Binder design against a TetR family regulator

The target was a TetR family transcriptional regulator from Rhodospirillales.

Target sequence: MGRLQEPDMRTDILDAAEAIVRQHGFNGFHIEDVAASLDMERAEILKHFPNKDDLVRVLAERYAAHFLEQAGAVLRQPGTVSDRIAAYGELFRNSYQDDGKMCLCGILAAEGADIPRSVRVIVADFFRVNIELLEATTQKKQEARLILSSLEGAILLARANENIGPLNDVISDLRLRYV

Starting minibinder sequence: SREEFEERMEERVRDFLREQARTGDFLALFDLLDELAEEYREAFGESNPSDIFAFLFRLFFRFRAEDR

In silico complex, binder last:
């Protein structure tokens, strides 16, 4: 790892941590794993992030912000409701297609109360804002919950089956539902 | 300065969230965040969109924690 280049070593730490947490969850993640991945000392990482809880909180904020930027863009673009919902679904397909891993907020949510409250609040707010965007798009909160739940569930099925088919099927079904 | 700009942006987000409690227009939140991100980019030139949204969403999360 000869590229510990400034200006932002924090970004390198966050990128490495994201890959590990998306693979192993919060409780399968240790600062030492990031250190090993980056060929750094644990103490150097702790200068940027005082503990695991703080590191994962900042990581969750970054992930949620990036996803919500994309979600806002696709749900507010021109087109039918059907087209916008399908574009929203593509965000999930693209995420899985890149590396076969869960949505970060999805894997953290599955751990429930076994993760710090500071991280749980971000995860809850992430899903709530997504539901609010989808409710604004569909005009119905129950439809918003159905869309989000089915897409998160589709990633879970795709991961379990090592097959993108469930995502393709759910996105197709959602497109037809809102014609 | 950057710090002064960010303080003004924080107040705009807080004002918006107080108004939104009365109006319920959550789509306008994203319009505001897009507007603030563009103003930040124009003022400082070198921020990427993810960093700007991460900053603005941290303000959003903080305000929500403070707002009962």
């Amino acid at each position: 790892m000869g590229r510990l280049q400034e200006p932002d070593m924090r970004t390198d730490i966050l990128d490495a941590a994201e890959a590990i947490v998306r693979q192993h969850g919060f409780n399968g993640f240790h600062i030492e794993d990031v250190a090993a991945s980056l060929d750094m000392e644990r103490a150097e990482i702790l200068k940027h992030f005082p503990n695991k809880d703080d590191l994962v909180r900042v990581l969750a904020e970054r992930y949620a912000a990036h996803f919500l930027e994309q979600a806002g863009a696709v749900l507010r673009q021109p087109g039918t409701v059907s087209d916008r919902i399908a574009a929203y679904g593509e965000l999930f397909r693209n995420s899985y297609q890149d590396d076969g891993k869960m949505c970060l907020c999805g894997i953290l949510a599955a751990e429930g109360a076994d993760i710090p409250r500071s991280v749980r609040v971000i995860v809850a707010d992430f899903f709530r804002v997504n539901i609010e965007l989808l409710e604004a798009t569909t005009q119905k909160k129950q439809e918003a919950r159905l869309i989000l739940s089915s897409l998160e569930g589709a990633i879970l099925l795709a991961r379990a089956n090592e097959n993108i088919g469930p995502l393709n099927d759910v996105i197709s079904d959602l497109r037809l539902r809102y014609v | 300065s950057r710090e002064e700009f960010e303080e003004r942006m924080e107040e705009r987000v807080r004002d918006f969230l107080r108004e939104q409690a009365r109006t319920g227009d959550f789509l306008a939140l994203f319009d505001l965040l897009d507007e603030l991100a563009e103003e930040y980019r124009e003022a400082f030139g070198e921020s990427n969109p993810s960093d700007i949204f991460a900053f603005l969403f941290r303000l959003f999360f903080r305000f929500r924690a403070e707002d009962r």

All structures and effects on binding described here came from computational prediction, not from laboratory measurement.

Variant 1. F26Y and F30T changed two aromatic residues in the binder's second helix. Their contacts were unknown, since the starting design had no reliable placement on the target. The variant looked like a worse predicted binder than the running best, at this point the starting design. Its placement was also uncertain, so neither edit could be singled out.

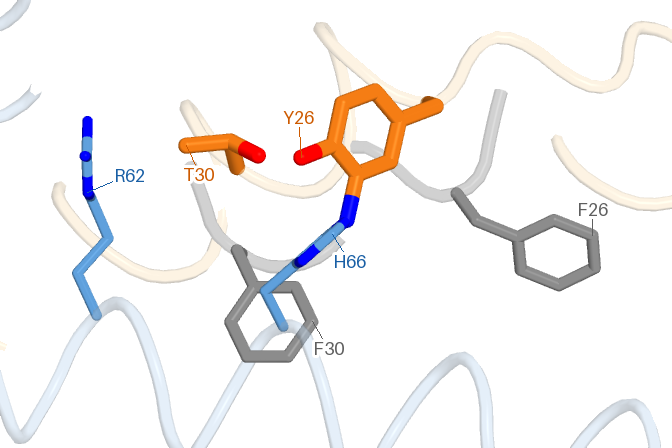
F26Y and F30T near target R62 and H66, with the old binder laid onto the new pose, old side chains in gray, new ones in orange and target residues in blue. Here and below, any dashes link polar atoms that lie close in one sampled model; some don't hold up in repeat predictions, and the text doesn't count them.

Variant 2. E46D shortened an acidic side chain, of unknown contacts, in the loop before the binder's third helix. The predicted interface was likely about as good as that of the running best. D46 made no consistent contact with the target, and the edit was not kept.

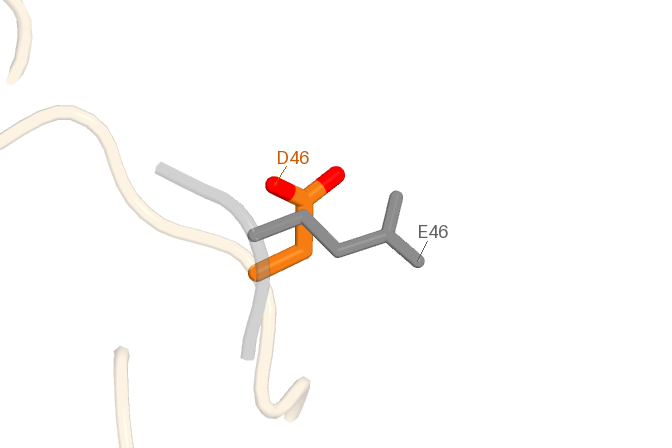
E46D, with the old binder laid onto the new pose and no target residue close enough to draw.

Variant 3. F26R and D34S added a positive charge and removed a negative one in the second helix, where neither old residue had established partners. With these edits, predicted binding went down. The binder still lacked a dependable pose, so contacts could not explain the loss.

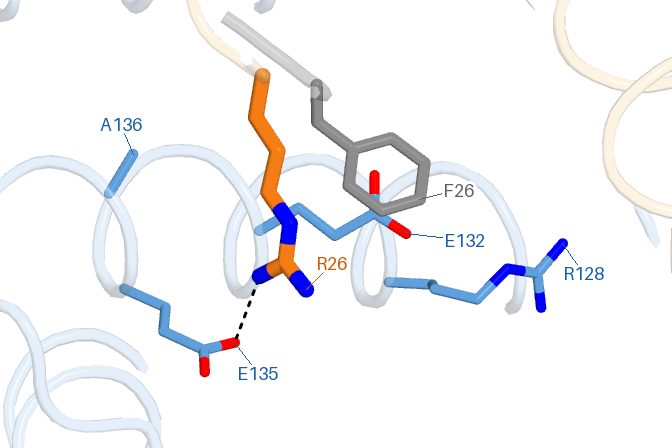
F26R with target R128, E132, E135 and A136.

Variant 4. S50G removed a small polar side chain, also without known partners, from the third helix. The edit probably made no difference to predicted binding. The placement stayed unresolved, and S50 was retained.

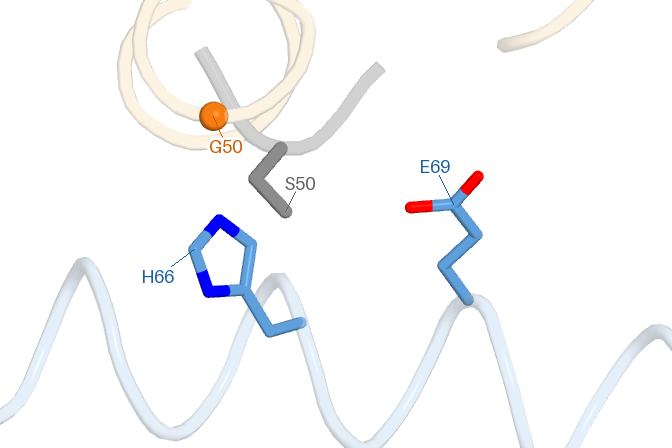
S50G with target H66 and E69.

Variant 5. D31E lengthened an acidic residue of the second helix whose contacts were undetermined. It appeared to have no effect on modelled binding. E31 only grazed target R76, so the extra reach seemed to offer little, and D31 stayed.

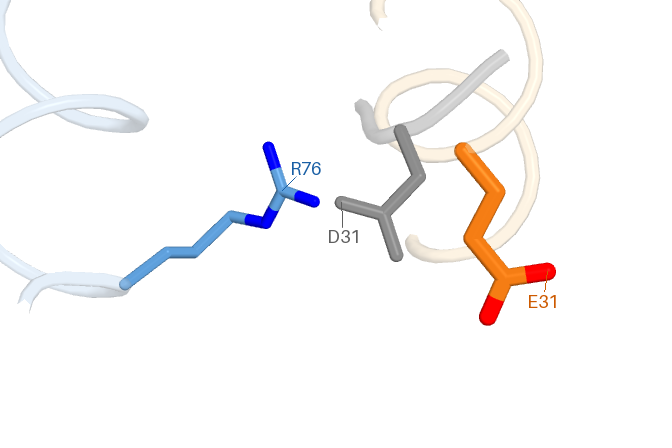
D31E with target R76.

Variant 6. F61V replaced a third-helix aromatic ring, not yet reliably placed, with a small branched side chain. Predicted binding was on par with that of the running best. With both poses uncertain, this said little about the ring's value in a docked binder.

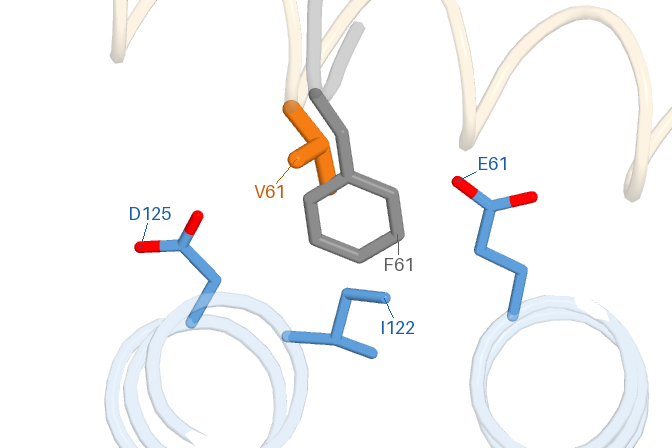
F61V with target E61, I122 and D125.

Variant 7. F30K put a flexible, charged side chain in place of a second-helix ring whose partners were still unknown. The variant looked like a weaker binder in the prediction. No trustworthy pose emerged, but this single edit suggested that position 30 preferred a hydrophobic side chain.

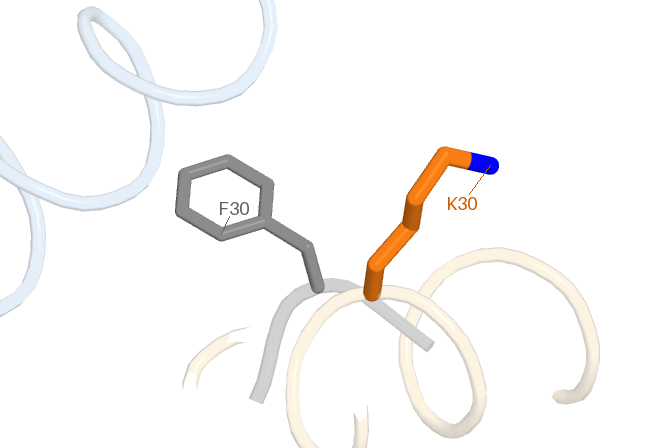
F30K, with the old binder laid onto the new pose and no target residue close enough to draw.

Variant 8. E7D shortened an acid in the first helix, and A54R introduced a long basic side chain in the third. Neither old residue had defined contacts. The predicted interface was likely better, and this variant became the running best. D7 formed a salt bridge with target R3. R54 packed against target H66 and E69, with a hydrogen bond to the former and a salt bridge to the latter. These complementary charges may have settled the binder into place, though the credit could not be divided between the edits.

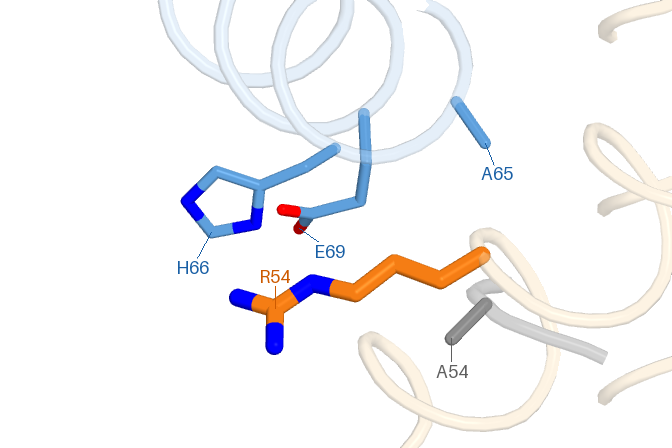
A54R with target A65, H66 and E69, the old binder laid onto the new pose.

Variant 9. R2V changed a first-helix residue that rested on target M1. D25R reversed the charge of a loop residue lying near the similarly charged target E132. With both edits, computed binding stayed put. V2 had no lasting contact, and R25 merely brushed target R128 and E132. Binder R64 gained packing on target D125, while binder E6 lost contacts with target G2 and R3. Any relief of repulsion may have been offset by the losses, and neither edit was kept.

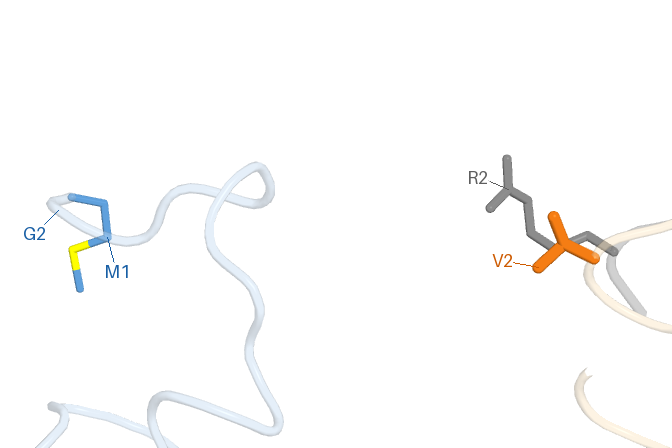
R2V with target M1 and G2.

Variant 10. G24I added a branched hydrophobic side chain to the loop before the second helix, where glycine lightly touched target E132. The edit probably improved predicted binding by a large margin, and it was carried forward. I24 touched E132 just as lightly, so its own contacts did not explain the gain. Elsewhere, binder F30 gained packing on target L68 and binder R64 on target V121, while binder F61 lost packing on target F126 and binder R68 on target V121. A less flexible loop may have adjusted how the helices sat.

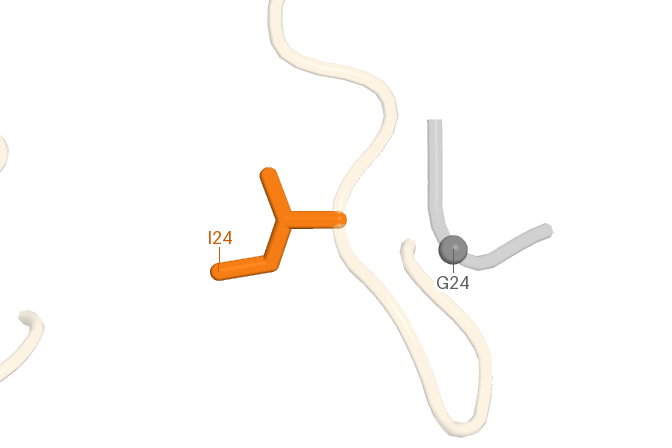
G24I, with no target residue close enough to draw.

Variant 11. F26Y added a hydroxyl to a second-helix ring that packed on target D125, R128, V129 and E132 and made a backbone hydrogen bond to E132. It appeared to leave predicted binding unchanged and was not kept. Y26 preserved those contacts and added a hydrogen bond to D125. That bond may only have repaid the cost of taking the polar groups out of water.

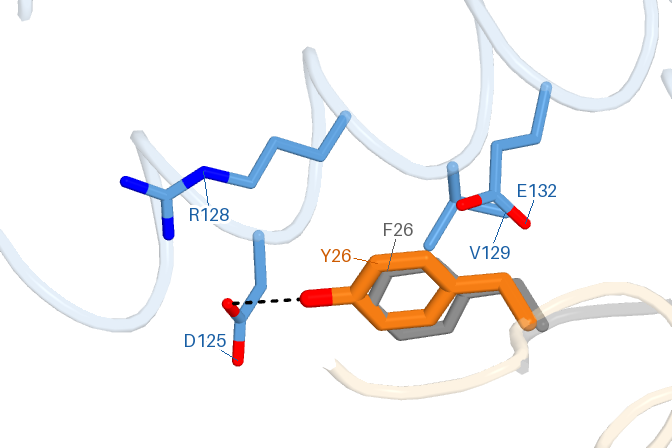
F26Y with target D125, R128, V129 and E132.

Variant 12. F26Y, at the ring lying against target D125, R128, V129 and E132, was paired with R68S at the binder's C-terminus, where arginine made only glancing contact with target R117. Predicted binding was better than that of the running best, and both edits were carried forward. Y26 hydrogen-bonded to D125, though it no longer packed on it, and S68 packed on target R117 and V121. Since F26Y alone had been neutral, the gain pointed to R68S, at least alongside Y26. Serine plausibly fitted closer and removed a positive charge beside R117.

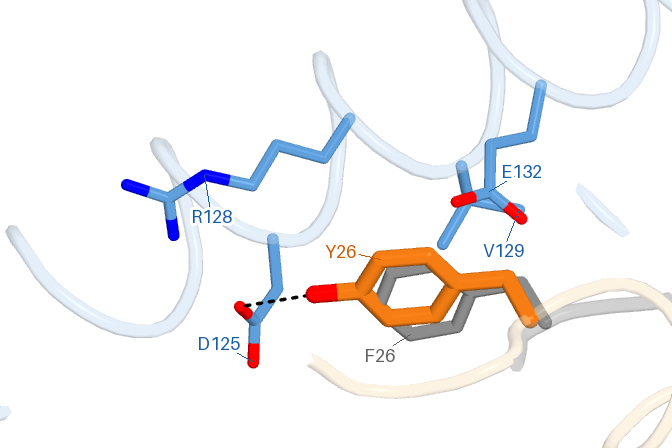
F26Y, from the paired variant, with target D125, R128, V129 and E132.

Variant 13. V13I in the first helix and N48S in the loop before the third changed residues with no regular target contact. The variant looked like neither a better nor a worse predicted binder, and was set aside. Both positions remained off the interface, which probably explained their tolerance, although binder R2 picked up packing on target G2.

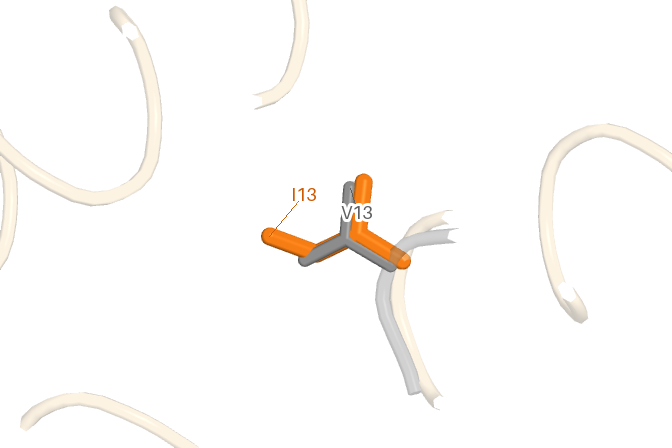
V13I, with no target residue close enough to draw.

Variant 14. S47H enlarged a loop residue that skimmed target L4, and F63I changed a third-helix residue with no stable target contact. The predicted interface was likely equal to that of the running best, and neither edit was kept. H47 packed on L4, but binder E3 lost its backbone hydrogen bond with target R3, and binder F30 lost packing on target L68. These changes may have cancelled out.

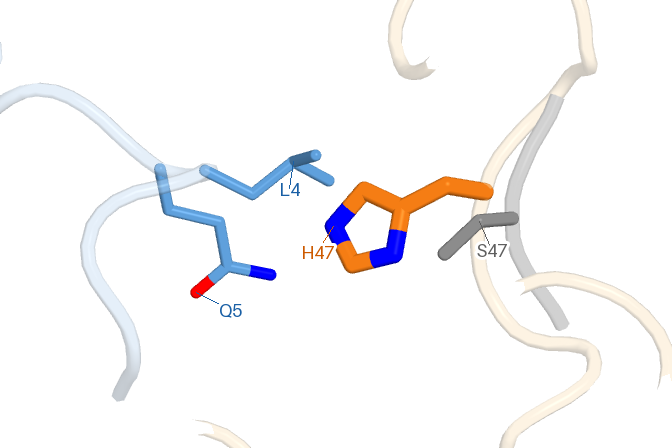
S47H with target L4 and Q5.

Variant 15. F30H altered the second-helix ring that packed on target L68, G72, R76, V129 and L133. With this edit, predicted binding fell sharply. H30 retained only R76 and L133, and new packing of binder S50 on target E69 did not compensate. The smaller, more polar ring probably filled this largely hydrophobic patch poorly. A need for nonpolar bulk would also fit the earlier losses with lysine and, less directly, threonine.

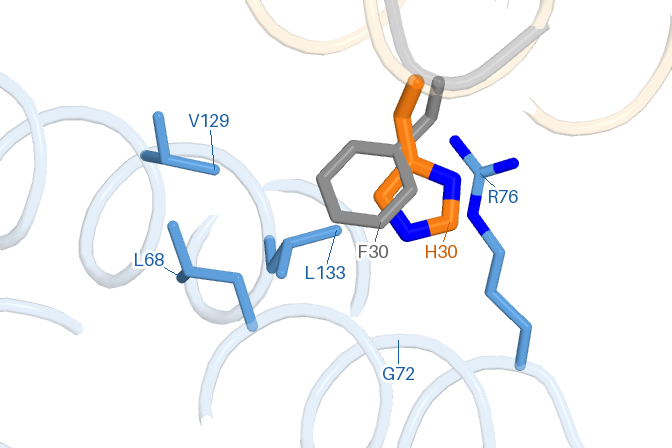
F30H with target L68, G72, R76, V129 and L133.

Variant 16. R54P and R62K both fell in the third helix. Binder R54 had bonded to and packed on target H66 and E69, while binder R62 packed on target E61 near the positive target R57. The pair probably impaired predicted binding severely. P54 packed on target A65 and E69 but had neither the hydrogen bond nor the salt bridge, and K62 scarcely reached E61. Binder S50 lost its hydrogen bond to target E69, and binder A65 its packing on target R57 and I122. Lost polar contacts and a helix distorted by proline were plausible causes, though neither edit was tried alone.

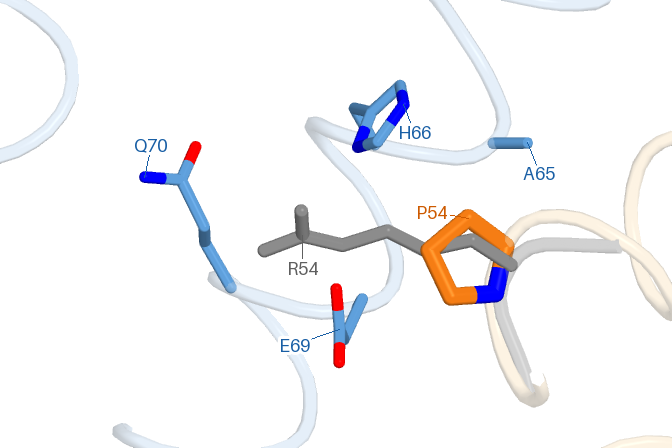
R54P with target A65, H66, E69 and Q70.

The best design overall was variant 12, carrying E7D, G24I, F26Y, A54R and R68S. Its predicted binding was far better than that of the start, and its modelled interface was confident.

Final sequence: SREEFEDRMEERVRDFLREQARTIDYLALFDLLDELAEEYREAFGESNPSDIFRFLFRLFFRFRAEDS

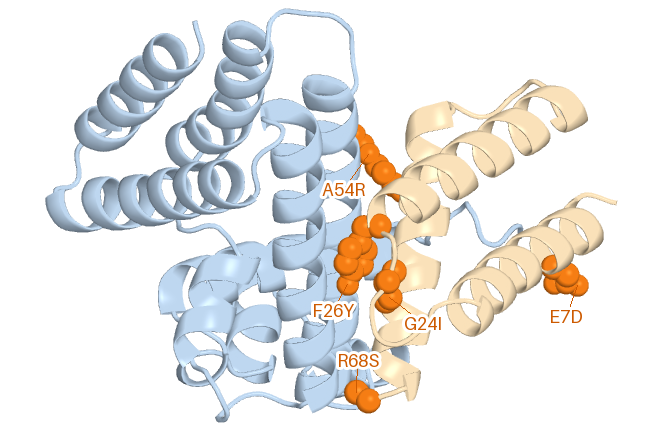
The final complex, with the target in pale blue, the binder in pale orange and the side chains that differ from the start as orange spheres.

The predictions favored a hydrophobic center built from the binder's second and third helices. The clearest requirement was a large nonpolar ring at binder position 30, against target L68, V129 and L133. Either phenylalanine or tyrosine served at position 26, over target R128, V129 and E132. Binder L27 added packing on target L133 and A136, and binder F57 and F61 on target L68, though their importance was not tested in a confident pose.

Around that center, the modelled interface paired opposite charges. Binder R54 met target E69 and H66, binder R58 met target E6, and binder R64 met target D125. Binder E6, D7 and E10 gathered around target R3, and binder D31 and D34 around target R76. Most of these pairs were not tested individually.

At the edges, the predictions favored isoleucine over glycine at binder position 24, and a small uncharged residue at position 68 beside target R117. They disfavored polar or charged replacements for F30 and, on the evidence of paired edits only, arginine at position 26 and proline in place of R54.